# Shaping a minibinder for a chytrid AP sigma subunit

A phenylalanine at the very tip of the chain marks one edge of a site that spans helices, loops and a strand on the AP complex subunit sigma of Batrachochytrium dendrobatidis. The binder is a 66-residue miniprotein with two helices. All structures and outcomes here are computed predictions, not experimental measurements.

Target sequence: MIEYFIVFSKYGKMRLKRLFKTVSSGKKSQIMNDTMAQILKRTNAMSNILDFRGSRLIYKRYASLYFCASIEENDNELITLELIQRYVQLLDAYFGNVCELDIIYGIVEAYIILDELLIAGEMAEPNLRGLLKSITKCETIEQDLAIMENLIGHSVF

Starting binder: DEKRRAYYAARLLRLKAFLQLRRDIRKAIGKGGKKKNKKALEAANDRAMDNMDEVQEFELELKAEQ

Here is the predicted structure of the unmutated complex.
């Protein structure tokens, strides 16, 4: 089971974080920041797999971004690497040669794509057509809520 | 039943967080809307990460009650 999934820049800025396993309150951000720091220390010659604080970290760099999944020690590392590659492929298909700015501007879409790939921490098999449908549905709901808020003069949320 | 209700509650919280995040990003880049204000964009990104911490913590609490 994937415990958490993070995307961060080579300069140490967190761009996306998704938590699948309950952690102690007050330690969640520290654990993810410490994971980022551990990965940023590593060279290109080092393995994309390391053990850290009782978990196994699987990561891959694509351009200026790092993608990392934390898994339980007895989980399959190769399947996790495949998941990371699949996520980047889906981002590329949606954004067209995905870059860091695409993730920042399109953070909502990046979360939707990840949530279609990982259901409760388990890998699914989404396709691009299904992803576009999910994103369009979210945009429609957003527009409907904005119209409602204008009509009643305050935020529904 | 309660599992279905928890699922929809979690989806609604994520949607609310996504809408707030999109508003913050739009404010940071303005109407002309490129990467014109890096400081504001990075601040919006930082707020987004903090907001998602709260939403995901609550989502996990809902799942743990099942």
């Amino acid at each position: 089971m994937i415990e958490y999934f993070i995307v961060f820049s080579k300069y140490g800025k967190m761009r996306l974080k998704r938590l699948f396993k309950t952690v102690s309150s007050g330690k969640k951000s520290q654990i993810m920041n410490d994971t980022m720091a551990q990965i940023l220390k590593r060279t290109n010659a080092m393995s994309n797999i390391l053990d850290f604080r009782g978990s196994r970290l699987i990561y891959k760099r694509y351009a200026s971004l790092y993608f990392c999944a934390s898994i339980e020690e007895n989980d399959n590392e190769l399947i996790t690497l495949e998941l990371i590659q699949r996520y980047v492929q889906l981002l590329d298909a949606y954004f067209g040669n995905v870059c860091e700015l695409d993730i920042i501007y399109g953070i909502v879409e990046a979360y939707i794509i990840l949530d279609e790939l990982l259901i409760a921490g388990e890998m699914a098999e989404p396709n691009l057509r299904g992803l576009l449908k999910s994103i369009t549905k979210c945009e429609t709901i957003e527009q409907d809520l904005a119209i409602m808020e204008n009509l009643i003069g305050h935020s529904v949320f | 039943d309660e599992k279905r209700r928890a699922y929809y509650a979690a989806r609604l919280l994520r949607l609310k967080a996504f809408l707030q995040l999109r508003r913050d990003i739009r404010k940071a880049i303005g109407k002309g809307g490129k990467k014109k204000n890096k400081k504001a964009l990075e601040a919006a990104n930082d707020r987004a990460m903090d907001n998602m911490d709260e939403v995901q913590e609550f989502e996990l609490e809902l799942k743990a009650e099942q």

Swapped residues always belong to the binder, and the residues they touch belong to the target.

## Round 1

The starting design has no reliable placement, so its contacts are unknown. What follows from K16->M and L19->Y in helix 1, with Q56->D in helix 2?

The modelled interface improves, and all three swaps are kept. M16 meets the target's F157, while Y19 lies against E142, L145, A146, E149 and F157 and hydrogen-bonds to E149. D56 forms a salt bridge with target R18 and a hydrogen bond to the backbone of target L19. Anchoring both helices may settle the pose, though no swap can be credited alone.

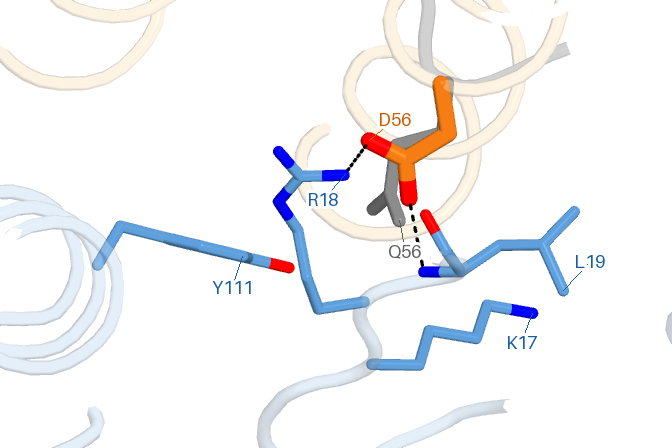
Q56->D near target K17, R18, L19 and Y111, with the old side chain gray, the new one orange and target residues blue. Each close-up shows one of several predicted models, with close polar atoms joined by dashes; the text follows the consensus of the predictions, so the two can differ.

## Round 2

Binder I25 touches Y105, M49 covers the target's M14 through K17, and D53 pairs with K17. How do I25->L, M49->E and D53->Q fare?

The modelled interface holds level, and the swaps are dropped. L25 only grazes the target, E49 takes over the salt bridge to K17, and Q53 hydrogen-bonds to K17 and S29. New polar contacts may offset the lost packing and a lost bridge from binder E57 to K28.

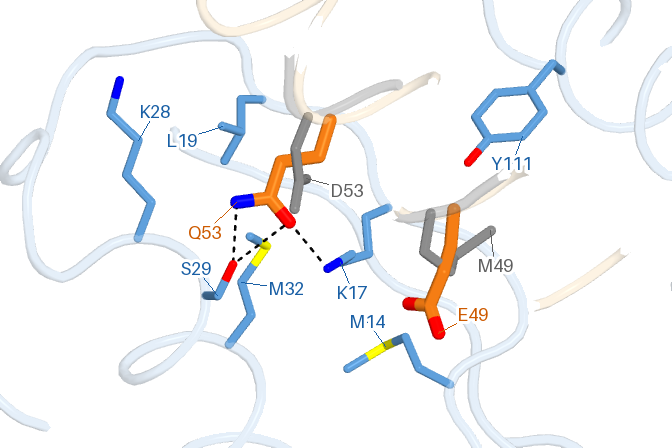
M49->E and D53->Q near target M14, K17, K28 and S29.

## Round 3

In helix 1, F18 rests against V108, Y111, I112 and C138, while R22 touches V108 and bridges to E109 and E142. What happens with F18->L and R22->L?

The modelled interface is about unchanged, so neither stays. L18 loses C138, and L22 keeps only V108. Contacts gained elsewhere, including a bridge from binder R11 to E116, may compensate.

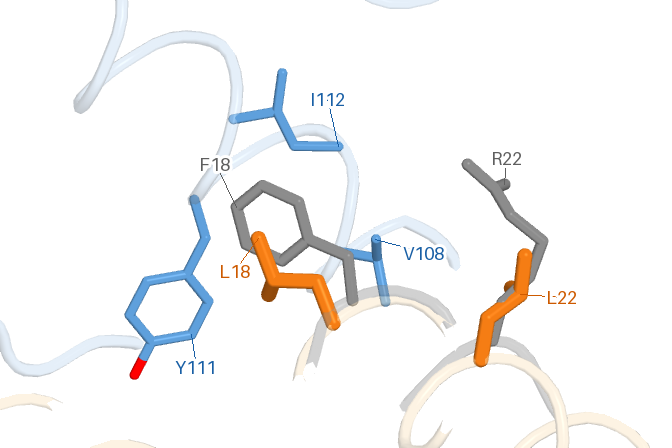
F18->L and R22->L near target V108, Y111 and I112, with the old binder laid onto the new pose.

## Round 4

Binder L15, in helix 1, touches C138 and I141. What does L15->A do?

It leaves the modelled interface much as it was and is set aside. Alanine still reaches I141, suggesting that leucine's extra bulk contributes little.

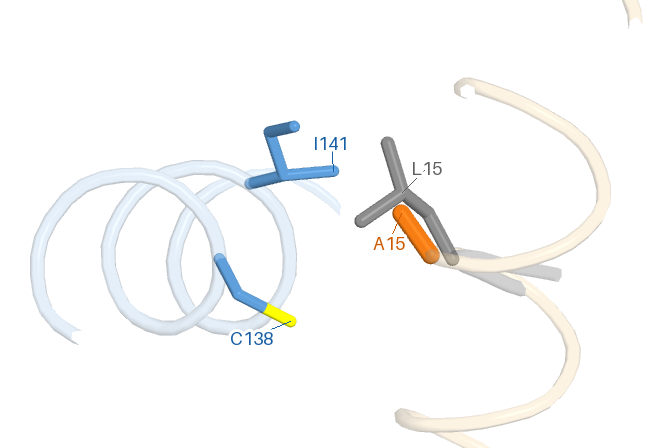
L15->A beside target C138 and I141.

## Round 5

Binder L15 again touches C138 and I141, and L41 in helix 2 meets I104 and Y105. What comes of L15->R with L41->V?

Together they improve the modelled interface and are carried forward. The new arginine lies along I112 and C138, V41 keeps leucine's partners, and binder Y7 gains contacts with D115, I119 and A120. Arginine may suit this greasy patch with acidic neighbours, but its share of the gain is unknown.

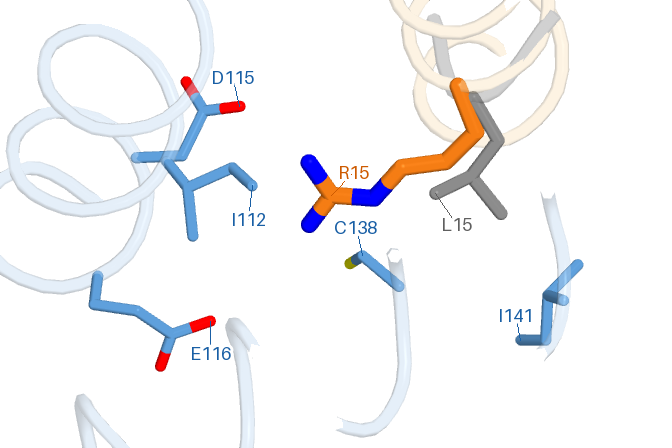
L15->R among target I112, D115, E116, C138 and I141.

## Round 6

In helix 2, K38 touches L101 near the like charge of target R15, and M49 spans M14 through K17. How does the design respond to K38->I and M49->A?

The modelled interface barely moves, and both are discarded. I38 finds I104 and Y105, while A49 retains only K17. Relief from repulsion may balance the lost packing.

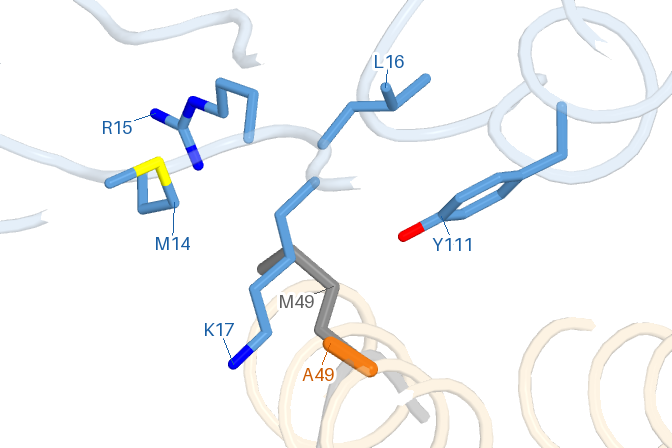
M49->A near target M14, R15, L16 and K17.

## Round 7

Binder N45, in helix 2, touches I107 and hydrogen-bonds to the backbone of I104. What is the effect of N45->D?

There is no real change in the modelled interface, and asparagine stays. Aspartate keeps the I107 contact but cannot donate the hydrogen bond, which therefore seems dispensable here.

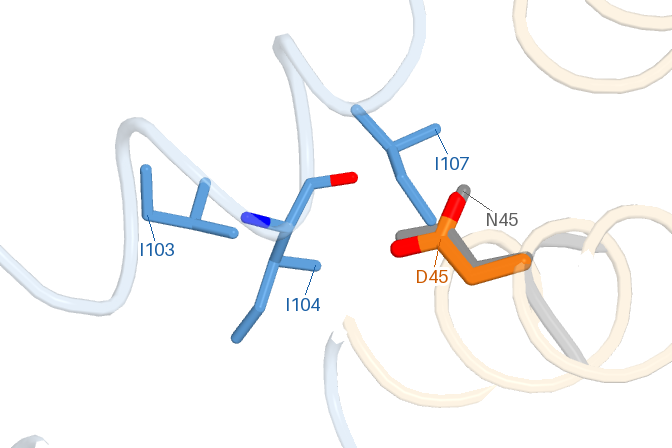
N45->D beside target I103, I104 and I107.

## Round 8

Binder M49 still lies across the target's M14 through K17. What about M49->I alone?

The modelled interface improves, and I49 joins the best design so far. It gives up target L16 but reaches I107, and binder M52 and D53 gain contacts with Y111 and K28. A compact, branched side chain probably fits better between the target's strand and helix.

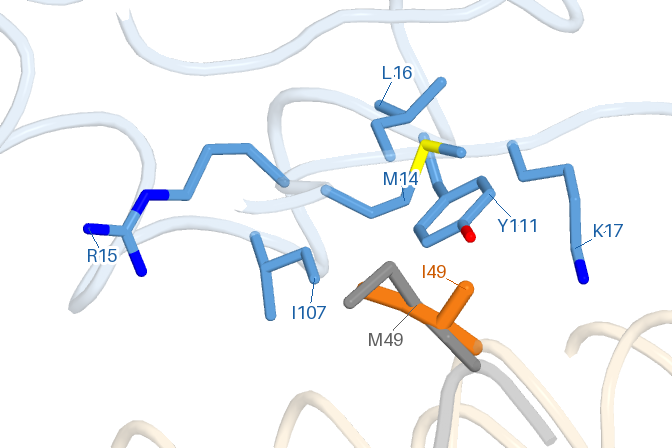
M49->I among target M14, R15, L16, K17, I107 and Y111.

## Round 9

Binder Y19 contacts E142, L145, E149 and F157, I29 touches Y105, and K36 just brushes Y105. Where do Y19->K, I29->V and K36->Y lead?

The modelled interface deteriorates, and all are rejected. K19 hardly reaches E142, V29 keeps Y105, and Y36 finds no lasting partner. Binder L21 and R23 also lose contacts, so the cause may be a wider loosening of helix 1.

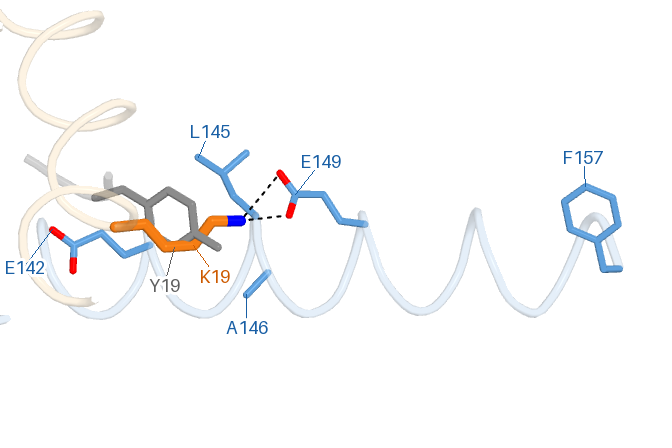
Y19->K near target E142, L145, E149 and F157.

## Round 10

Late in helix 2, L60 rests against the target's F20 and K21. What does L60->I change?

This swap improves the modelled interface and is retained. Isoleucine holds both partners and adds target L19, so its earlier branch point probably suits the end of the strand.

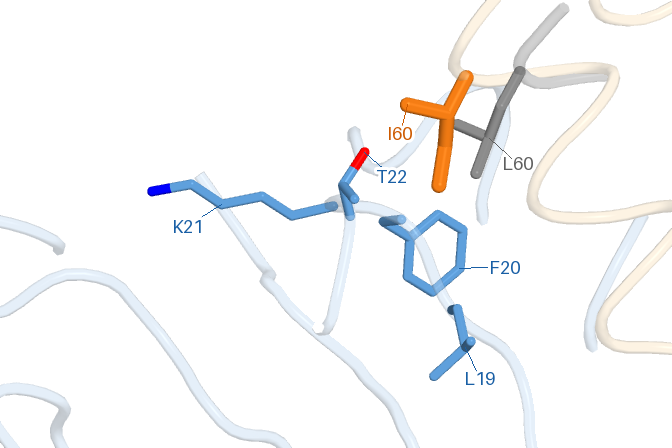
L60->I beside target L19, F20, K21 and T22.

## Round 11

Binder D56 bridges to target R18 and bonds to the backbone of target L19, while E57 pairs with K28. How do D56->E and E57->I turn out?

With this pair the modelled interface deteriorates, so neither is kept. E56 preserves the backbone bond but loses the salt bridge, and I57 scarcely meets K28. Weaker charge pairing is a likely cause. Since the E57 bridge vanished without penalty in round 2, aspartate's shorter reach may matter more.

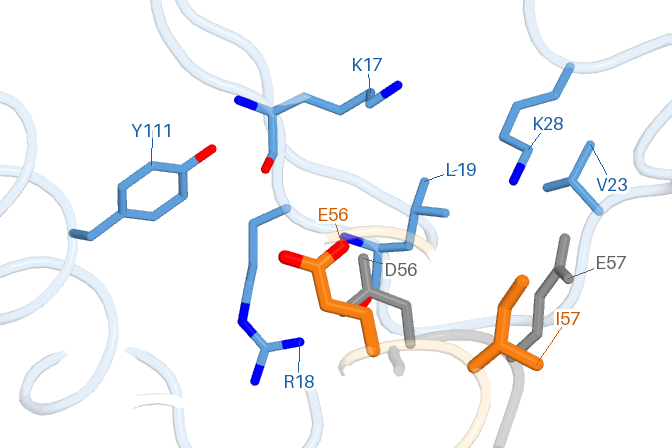
D56->E and E57->I near target R18, L19 and K28.

## Round 12

Binder N45 still bonds to the I104 backbone and touches I107. What follows from N45->A?

The modelled interface deteriorates, and the swap is dropped. Alanine touches I107 without the hydrogen bond. Aspartate also lacked that bond and was tolerated, so side-chain size or polarity may be what counts.

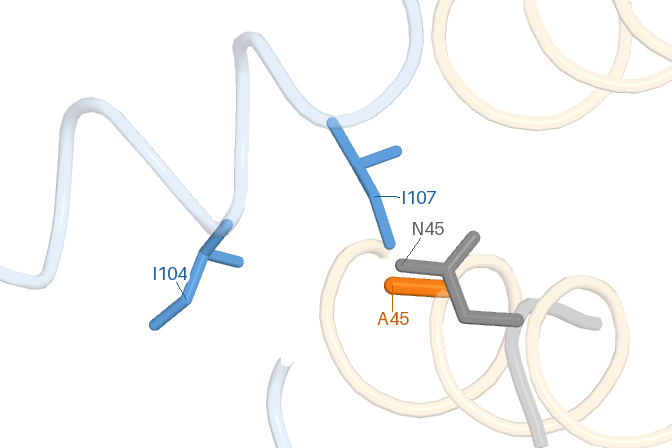
N45->A beside target I104 and I107.

## Round 13

Binder Y19 meets E142, L145 and E149, M52 touches Y111, and D56 holds target R18 and L19. What results from Y19->L, M52->I and D56->Y?

The modelled interface deteriorates sharply, and none survives. The leucine contacts C138, I141 and E142, and I52 keeps Y111. Y56 reaches Y111 and hydrogen-bonds to D115, but gives up both the salt bridge and the backbone bond. Losing that grip on the strand is a plausible cause, though the swaps cannot be separated.

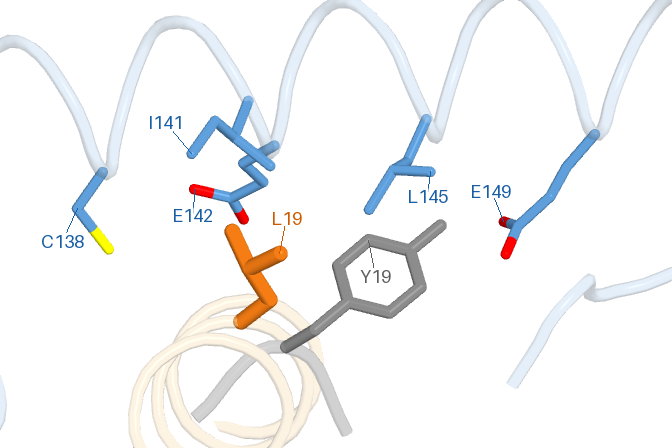
Y19->L near target C138, I141, E142, L145 and E149.

## Round 14

Binder Y19 still meets E142, L145 and E149, and K38 touches L101 near target R15. How do Y19->A and K38->H compare with the best design so far?

The modelled interface comes out about even, and the swaps are not adopted. A19 touches I141 and E142, while H38 meets I104 and hydrogen-bonds to Y105. Either these gains compensate or binder Y19 is dispensable, so its loss alone may not explain rounds 9 and 13.

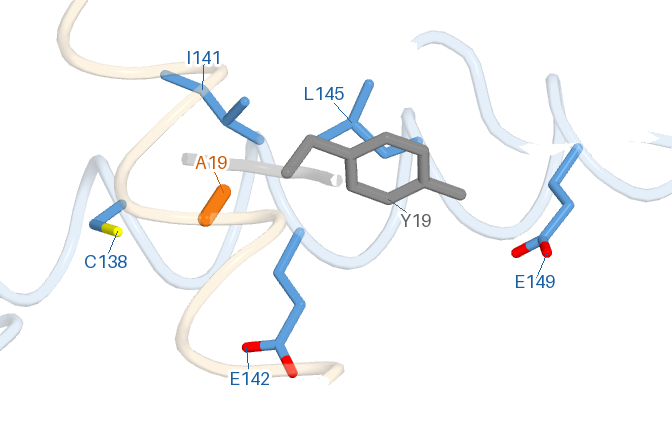
Y19->A near target I141, E142, L145 and E149.

## Round 15

Binder K38 touches L101, I49 contacts the target's M14, R15, K17 and I107, and E57 pairs with K28. What do K38->V, I49->D and E57->I bring?

They make the modelled interface deteriorate and are discarded. V38 touches L101 and Y105, D49 has only a salt bridge to K17, and I57 makes little contact. Losing the packing of I49 probably contributes, although E57->I also appeared in the decline of round 11.

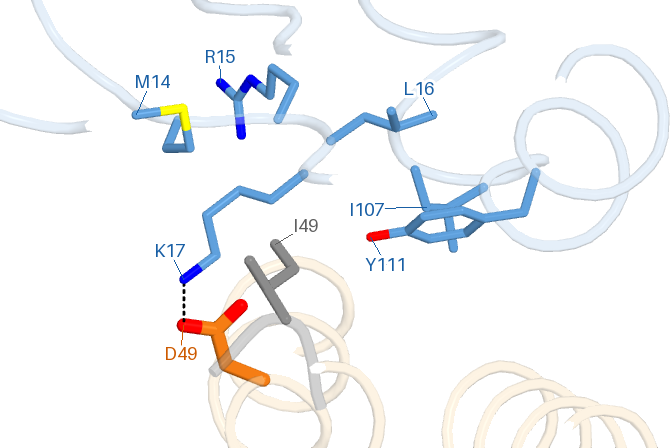
I49->D near target M14, R15, K17 and I107.

## Round 16

Binder K38 remains against L101, close to target R15. What does K38->R do?

The modelled interface holds steady, and lysine stays. Arginine reproduces both the contact and the nearby like charge, which likely explains the tie.

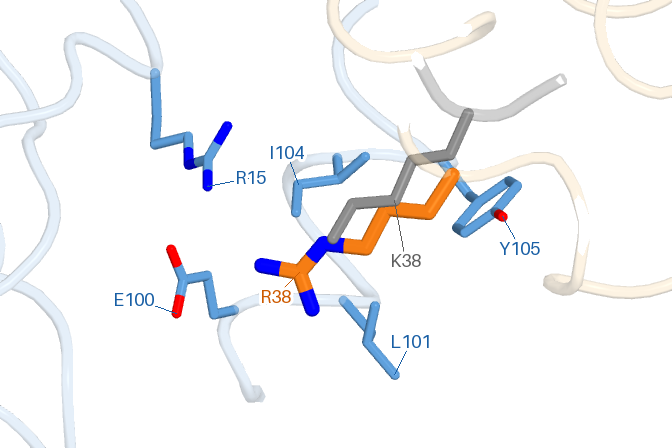
K38->R near target R15, L101, I104 and Y105.

## Round 17

Binder F18 lies against V108, Y111 and I112, while K34 in helix 2 has no stable partner. How do F18->L and K34->R fare?

The modelled interface improves, and both are kept. L18 retains V108 and Y111, while R34 lies against Y105 and makes a backbone hydrogen bond with it. F18->L brought no gain in round 3, which hints at R34, but neither swap was tried alone.

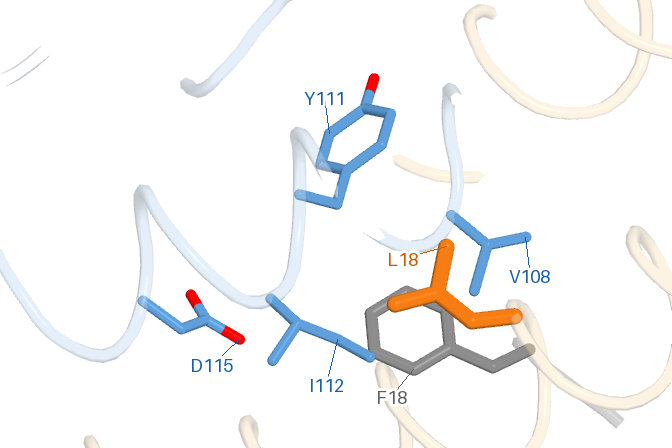
F18->L beside target V108, Y111, I112 and D115.

## The final design

Round 17 gives the best design overall, with a confidently predicted interface far better than the start. It carries L15->R, K16->M, F18->L, L19->Y, K34->R, L41->V, M49->I, Q56->D and L60->I.

Final binder: DEKRRAYYAARLLRRMALYQLRRDIRKAIGKGGRKKNKKAVEAANDRAIDNMDEVDEFEIELKAEQ

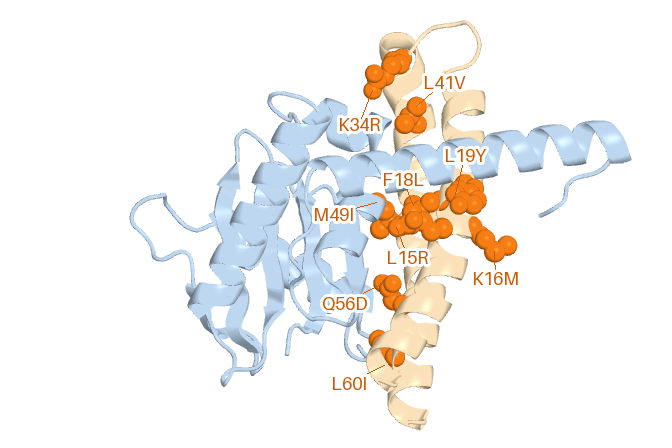
The final complex, with the target pale blue, the binder pale orange and side chains that differ from the start as orange spheres.

## What this target wants

Along the target's strand, the predictions favor branched hydrophobic residues beside acidic ones. Isoleucine at binder positions 49 and 60 has the clearest support, since each improved the modelled interface alone. Binder D53, D56 and E59 pair with the target's K17, K28 and R18, and N45 fits beside I104 and I107.

Against the target's helices, the predictions favor hydrophobic packing bordered by arginines. Binder L18, L21, I29, V41 and M52 cover the stretch from I104 to Y111, with R34 at Y105, while M16 and Y19 reach F157. Binder R11, R14, R15, R22 and R23 meet the acidic E109, D115, E116, E142 and E149. Position 38 appears permissive, and tyrosine at 19 may be replaceable.

The predictions argue against alanine at 45. Less certainly, because these came with other swaps, they disfavor larger residues at 56, aspartate at 49, isoleucine at 57, and lysine or leucine at 19.